The target is an anticodon-binding domain-containing protein from the Parcubacteria group, possibly a single domain of it: MGSYGIGIGRLMGTIVELFADDKGLIWPESVAPFKLHIIELPSNKIEVKKMAEKIYKKVGEANVLYDDRDLRAGEKFADADLLGVPIQIIVSEKNIDSGKLELKNRKTGETKMISESEIDNLF

The starting binder is a nanobody of 121 residues: QVQLVESGGGLVQAGGSLRLSCTASGYLDSDAYRAWYRQAPGKERELVAAIGRVGRIKYADSVKGRFTISRDNTKNTVSLQMDSLKPEDTAVYYCNAQQLRLDPLEFVEFWGQGTQVTVSS

Structure prediction before any mutation:
Amino acid sequence: MGSYGIGIGRLMGTIVELFADDKGLIWPESVAPFKLHIIELPSNKIEVKKMAEKIYKKVGEANVLYDDRDLRAGEKFADADLLGVPIQIIVSEKNIDSGKLELKNRKTGETKMISESEIDNLF
Amino acid sequence: QVQLVESGGGLVQAGGSLRLSCTASGYLDSDAYRAWYRQAPGKERELVAAIGRVGRIKYADSVKGRFTISRDNTKNTVSLQMDSLKPEDTAVYYCNAQQLRLDPLEFVEFWGQGTQVTVSS
Repeated sequence: MGSYGIGIGRLMGTIVELFADDKGLIWPESVAPFKLHIIELPSNKIEVKKMAEKIYKKVGEANVLYDDRDLRAGEKFADADLLGVPIQIIVSEKNIDSGKLELKNRKTGETKMISESEIDNLF
Repeated sequence: QVQLVESGGGLVQAGGSLRLSCTASGYLDSDAYRAWYRQAPGKERELVAAIGRVGRIKYADSVKGRFTISRDNTKNTVSLQMDSLKPEDTAVYYCNAQQLRLDPLEFVEFWGQGTQVTVSS
């Protein structure tokens, strides 16, 4: 049995030193394992889940990390920071009635309100 | 910064074909959203065809089956093959590109100057 784990662990250590902050990974877009992280916040409104699933299907499973777990928002945000997909979309009850979503840059923390049509024009 | 240059427009008889080309100069991601719009006199600009970052392709219902969008990432060029042209396809055709910049976080949109397509009966 070779030293497979040691080689992989050393590579991951190098990536963390170059592309990380105190909250987790920050993948450069060119090598990120996903183009988009969809964070579905907990809600009793079915429209939140419907919108998140709609975006997921449009952009495609291979391109998207979709967090539809039954967890609190803070837990999902902590995991998103750890995993470090550079572009995040947050689907929340407070914005769903206006047809808006929150776009976030993982590296800087900057956010921007966007519409579904703006997502359609990107992916 | 980014300039989009269209070519391939002209006058063609109904039933004929044209191929439009749009080349980007300056920095534009090779997988950026690229689209063709058109505007006929007295009408609003409308989407004709688009190809997105993950390769999603959209067509206006009026052109499905007749028009084909394609992209050549090595030349940063998008093309629109237009077959079975009709007089109602007469318009100025505009190349469009959109990309998301991350720092600062902003959508950036670029337009070409347009190329005339005239389809005579």

Numbering is sequential along each chain, with no antibody scheme applied. The site includes the target's helical Asn121 and Leu122, the adjoining Phe123, and strands carrying Ile87, Leu103 to Asn105, and Glu110 to Lys112. The binder's CDR1 and CDR2 lie around Asn121 to Phe123 and pair charges with the target's Glu29 and Lys35, while CDR3 covers the strands. All structures and outcomes here are computed, and none comes from a laboratory measurement.

The first trial, Gly52→Lys in CDR2, ranks worse than the starting sequence, which remains the working design. Glycine only grazes the target's Leu122 and Phe123, whereas lysine forms a salt bridge and a hydrogen bond with its Asp120. However, the binder's Val54 leaves target Lys35 and its Leu100 leaves target Ile87, suggesting that the added bulk disturbs the surrounding fit.

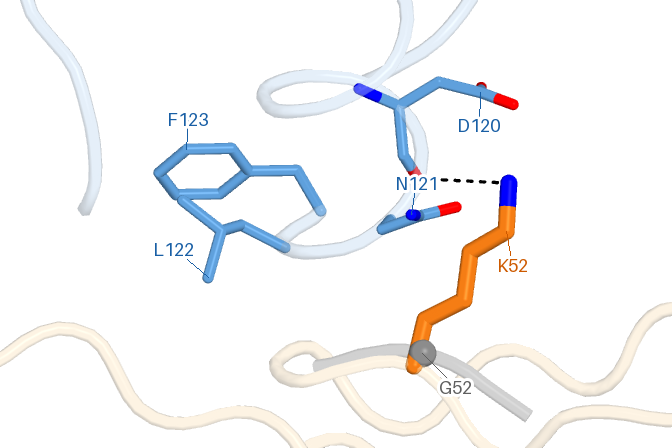
Gly52→Lys is shown with target Asp120 to Phe123, the old side chain in gray, the new in orange and target residues in blue. Each close-up shows one of several predicted models, with close polar atoms joined by dashes; only those that persist from model to model count as bonds in the text.

Gln98→Ser in CDR3 leaves the ranking about level and is not kept. Either side chain makes only marginal contact with the target's Asn121. Elsewhere gains and losses may offset each other: the binder's Lys58 acquires a salt bridge to target Asp120, while its Asp31 loses one to target Lys35.

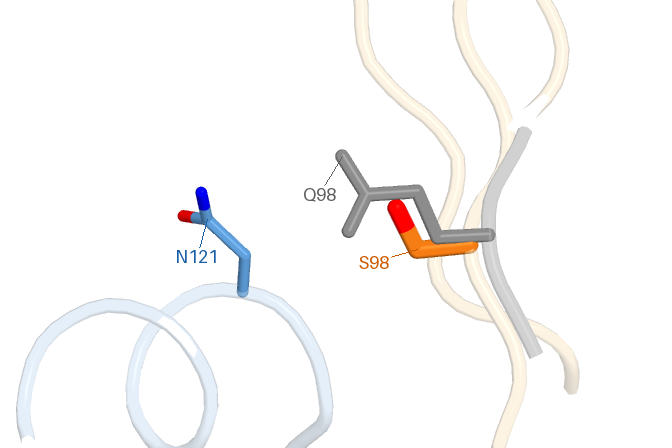
Gln98→Ser is shown with target Asn121.

With Phe107→Trp in CDR3, the modelled interface deteriorates. Phenylalanine rests against the target's Leu103, Lys112, Ile114, Glu118 and Leu122, but tryptophan lies against only Asn121 and Leu122. The binder's Leu100 also loses target Ile87, so the larger ring may displace its neighbors.

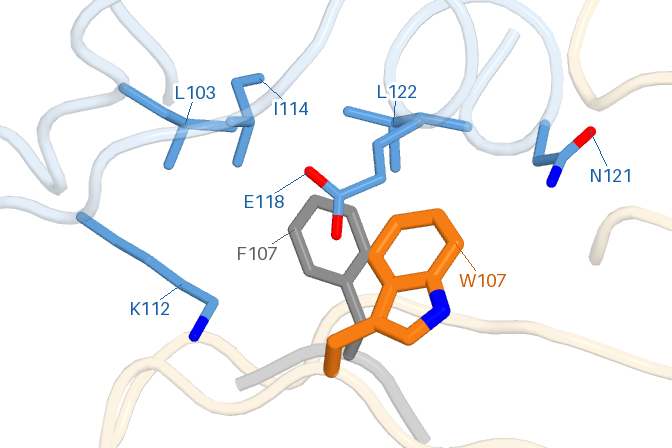
Phe107→Trp is shown with target Leu103, Lys112, Ile114, Glu118, Asn121 and Leu122.

Leu105→Ala, also in CDR3, is strongly disfavored by the calculation. Leucine spans the target's Leu103, Lys104, Asn105, Glu110 and Thr111, and its backbone hydrogen-bonds to Glu110. With alanine the binder cannot be placed reliably, which suggests that the leucine anchors the loop on these strands.

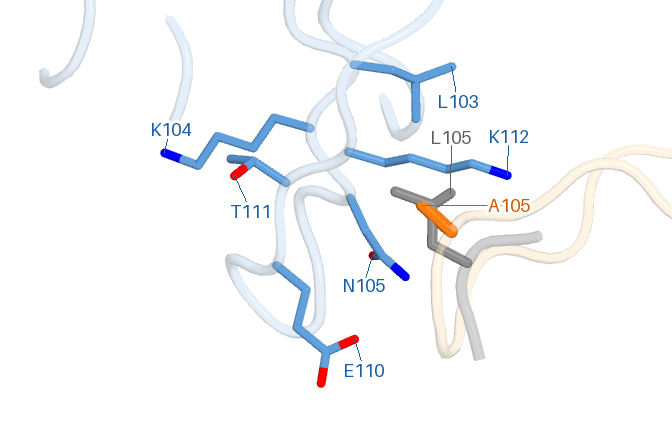
Leu105→Ala is shown with target Leu103 to Asn105 and Glu110 to Lys112.

Phe107→Ile is predicted to improve binding and enters the working design. Of the phenylalanine's target partners, isoleucine retains just Leu122, and the binder's Leu100 loses some packing too. In exchange, the binder's Leu105 reaches target Lys112, and its Arg56 and Lys58 engage target Asp120 through a hydrogen bond and a salt bridge, respectively. A compact side chain here may let other parts of the binder settle more closely.

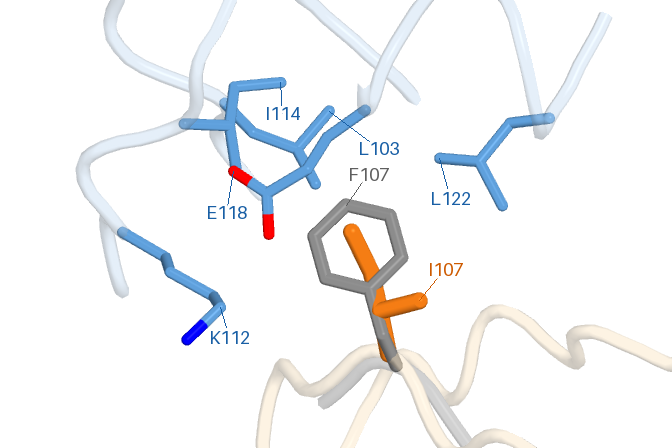
Phe107→Ile is shown with target Leu103, Lys112, Ile114, Glu118 and Leu122.

Predicted binding is weaker after Leu102→Arg in CDR3. The backbone hydrogen bond to the target's Asn105 survives, but packing against its Ile87 gives way to a salt bridge with its Glu29. The binder's Arg53 also loses its packing against target Leu122. The new charge pair apparently fails to repay the lost nonpolar contact.

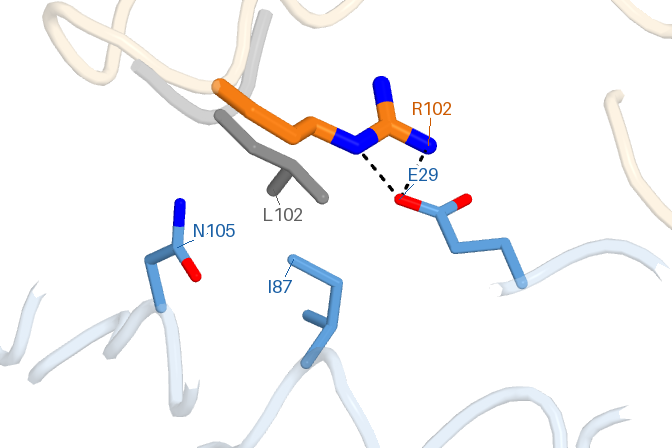
Leu102→Arg is shown with target Glu29, Ile87 and Asn105.

Lys58→Ala in the binder's CDR2 ranks far worse. Alanine cannot replace the lysine's salt bridge to target Asp120 and makes no lasting contact. The binder's Arg56 loses its own bridge to that aspartate, and its Val54 comes away from target Val59. The lysine therefore seems to secure this whole side of CDR2.

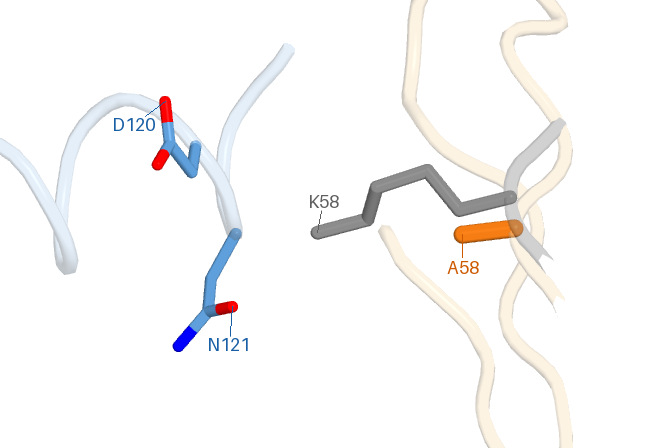
Binder Lys58→Ala is shown with target Asp120 and Asn121.

The calculation disfavors Leu100→Met in CDR3. Leucine touches the target's Ile87, and the longer methionine adds Leu103, Leu122 and Phe123. Yet the binder's Arg53 loses its backbone hydrogen bond to target Leu122, and its Lys58 parts from target Asp120. Fuller packing here may come at the expense of CDR2.

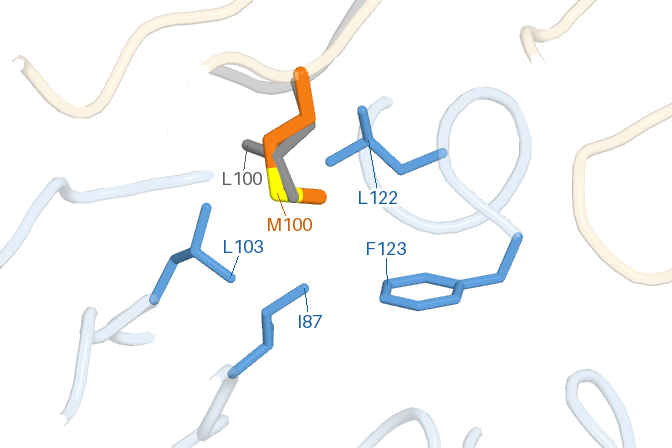
Leu100→Met is shown with target Ile87, Leu103, Leu122 and Phe123.

Leu102→Ser is predicted to impair binding. Serine gives up both the packing on target Ile87 and the backbone hydrogen bond to target Asn105, keeping only glancing contacts. The binder's Asp29 also comes near the like-charged target Glu29. Together with the arginine result, this suggests a preference for a nonpolar side chain at 102.

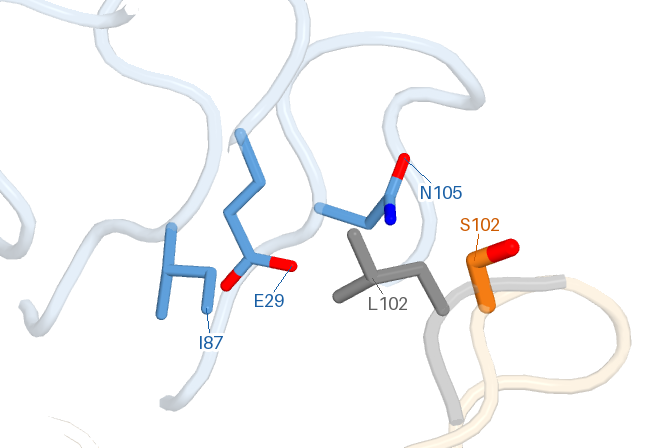
Leu102→Ser is shown with target Glu29, Ile87 and Asn105.

On Leu105→Glu, the modelled interface deteriorates sharply. As with alanine, no dependable arrangement of the complex emerges. Although leucine lies against the target's Lys104 and Lys112, it also meets Leu103 and Glu110, where a carboxylate would plausibly be unwelcome. Both substitutions point to a need for hydrophobic bulk.

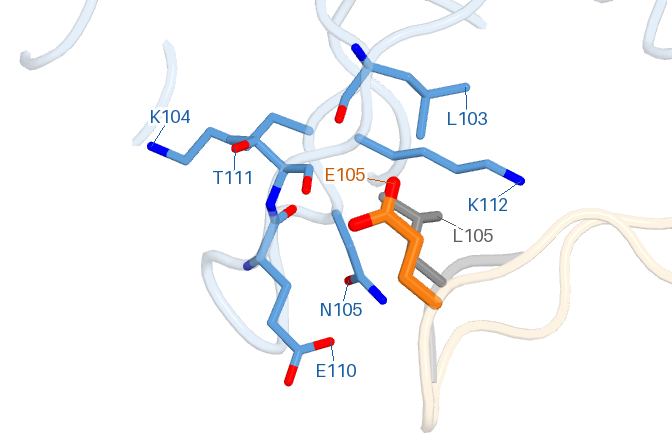
Leu105→Glu is shown with target Leu103 to Asn105 and Glu110 to Lys112.

Asp103→Glu in CDR3 is favored by the calculation and is carried forward. Aspartate merely brushes the target's Asn105 and Thr108. Glutamate, with the same charge and an extra methylene, rests on Thr108 and forms a salt bridge with target Lys107. That reach probably explains the gain, even though the binder's Leu102 loses contact with target Ile87.

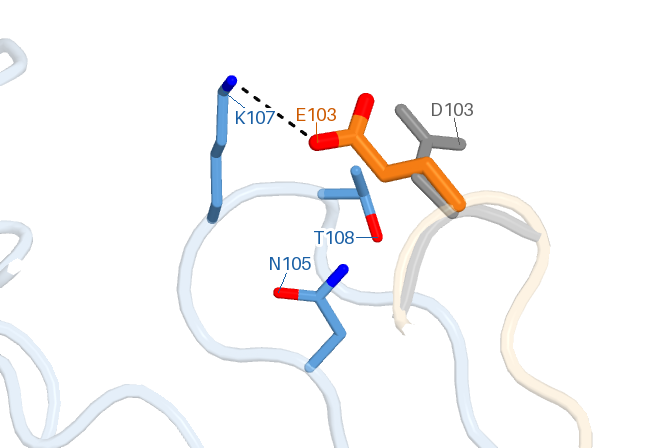
Asp103→Glu is shown with target Asn105, Lys107 and Thr108.

Predicted binding is stronger with Tyr33→Lys in CDR1, which joins the working design. Lysine keeps the tyrosine's packing on target Asn121 and Leu122 but drops its hydrogen bond to Asn121. The binder's Leu100 regains target Leu122, while its Asp31 moves near the like-charged target Glu29. These mixed changes do not clearly explain the improvement.

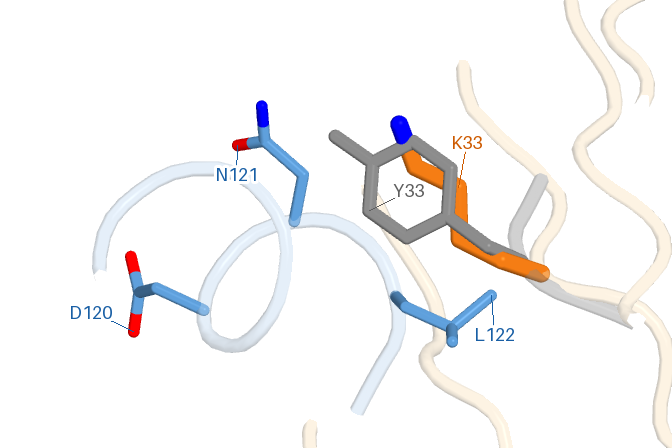
Tyr33→Lys is shown with target Asp120, Asn121 and Leu122.

Asp31→Tyr in CDR1 makes no appreciable difference to the ranking and is set aside. Tyrosine replaces the like-charge approach to target Glu29 with packing, and hydrogen-bonds to the backbone of target Ser30. Losses elsewhere may cancel this, since the binder's Leu102 leaves target Glu29 and its Leu100 trades target Leu122 for Leu103.

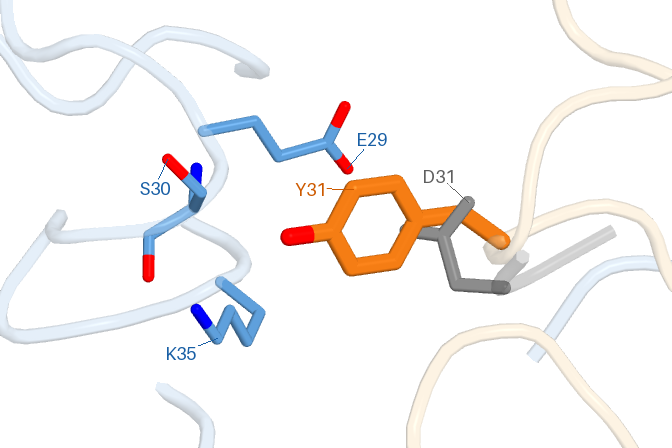
Asp31→Tyr is shown with target Glu29, Ser30 and Lys35.

Leu100→Trp is predicted to impair binding severely. Tryptophan keeps the leucine's contacts with target Ile87 and Leu122 and adds Leu103 and Phe123, while the binder's Arg56 stops packing on target Lys58. The contacts alone do not account for so large a decline, but, as with methionine, the space may suit nothing longer than leucine.

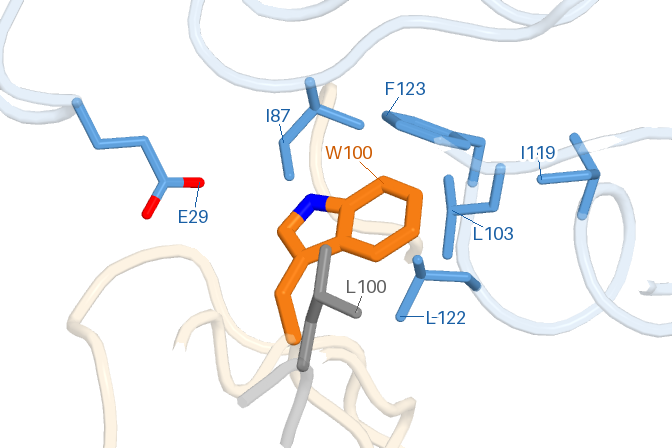
Leu100→Trp is shown with target Glu29, Ile87, Leu103, Ile119, Leu122 and Phe123.

The ranking is essentially unchanged by Arg53→Val in CDR2, so arginine stays. Valine loses the salt bridge to target Glu29 but preserves the packing on target Leu122 and Phe123 and the backbone hydrogen bond to Leu122. The binder's Asp31 meanwhile pairs with target Lys35. The arginine's charge thus appears dispensable, or at least readily compensated.

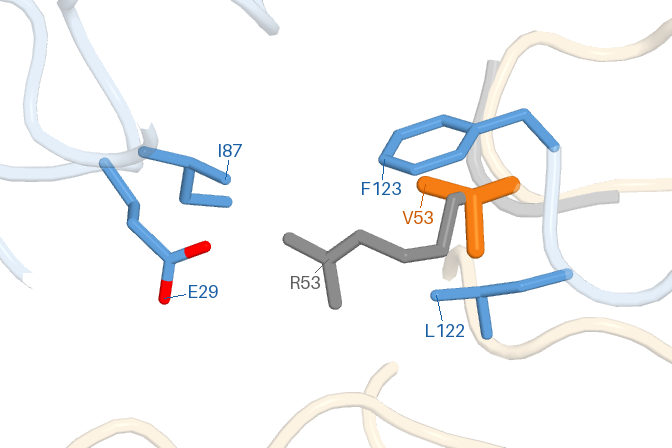
Arg53→Val is shown with target Glu29, Ile87, Leu122 and Phe123.

Lys33→Asn ranks worse than the working design. Asparagine hydrogen-bonds to the backbone of target Asn121 but no longer reaches Leu122, and the binder's Leu100 loses that target residue as well. Across tyrosine, lysine and asparagine, a long, flexible chain lying against Leu122 seems more useful than a hydrogen bond to Asn121.

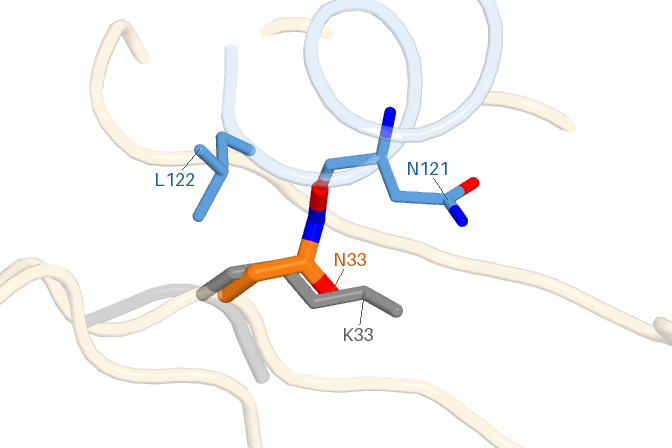
Lys33→Asn is shown with target Asn121 and Leu122.

The best design overall carries Tyr33→Lys + Asp103→Glu + Phe107→Ile. It ranks far better than the start, and its interface is predicted with confidence.

Its sequence is: QVQLVESGGGLVQAGGSLRLSCTASGYLDSDAKRAWYRQAPGKERELVAAIGRVGRIKYADSVKGRFTISRDNTKNTVSLQMDSLKPEDTAVYYCNAQQLRLEPLEIVEFWGQGTQVTVSS

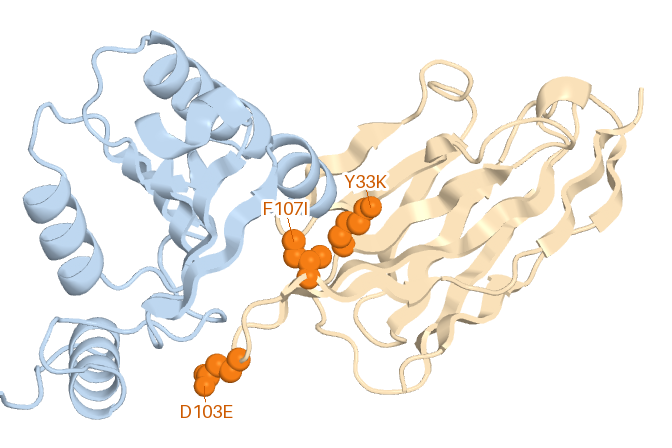
The final complex is shown with the target in pale blue, the binder in pale orange and side chains that differ from the start as orange spheres.

The predictions favor a binder that holds this target through hydrophobic packing flanked by well-placed charges. Binder position 105 needs leucine's nonpolar bulk across the target's strands, and position 58 needs a basic side chain reaching target Asp120, supported by the binder's Arg56. Leucine is the preferred residue among those tried at binder positions 100 and 102. The calculation also favors compact isoleucine at 107 and long, flexible lysine at 33, both against target Leu122, and glutamate at 103 to reach target Lys107. Binder positions 31, 53 and 98 tolerate the substitutions tested, with 53 keeping its hold on target Leu122 and Phe123.

The predictions argue against shrinking binder residues 58 or 105, putting polar or charged side chains at 102 or 105, and adding bulk at 52, 100 or 107. On this surface, an added salt bridge or wider packing can still accompany a worse ranking, particularly when neighboring contacts are lost.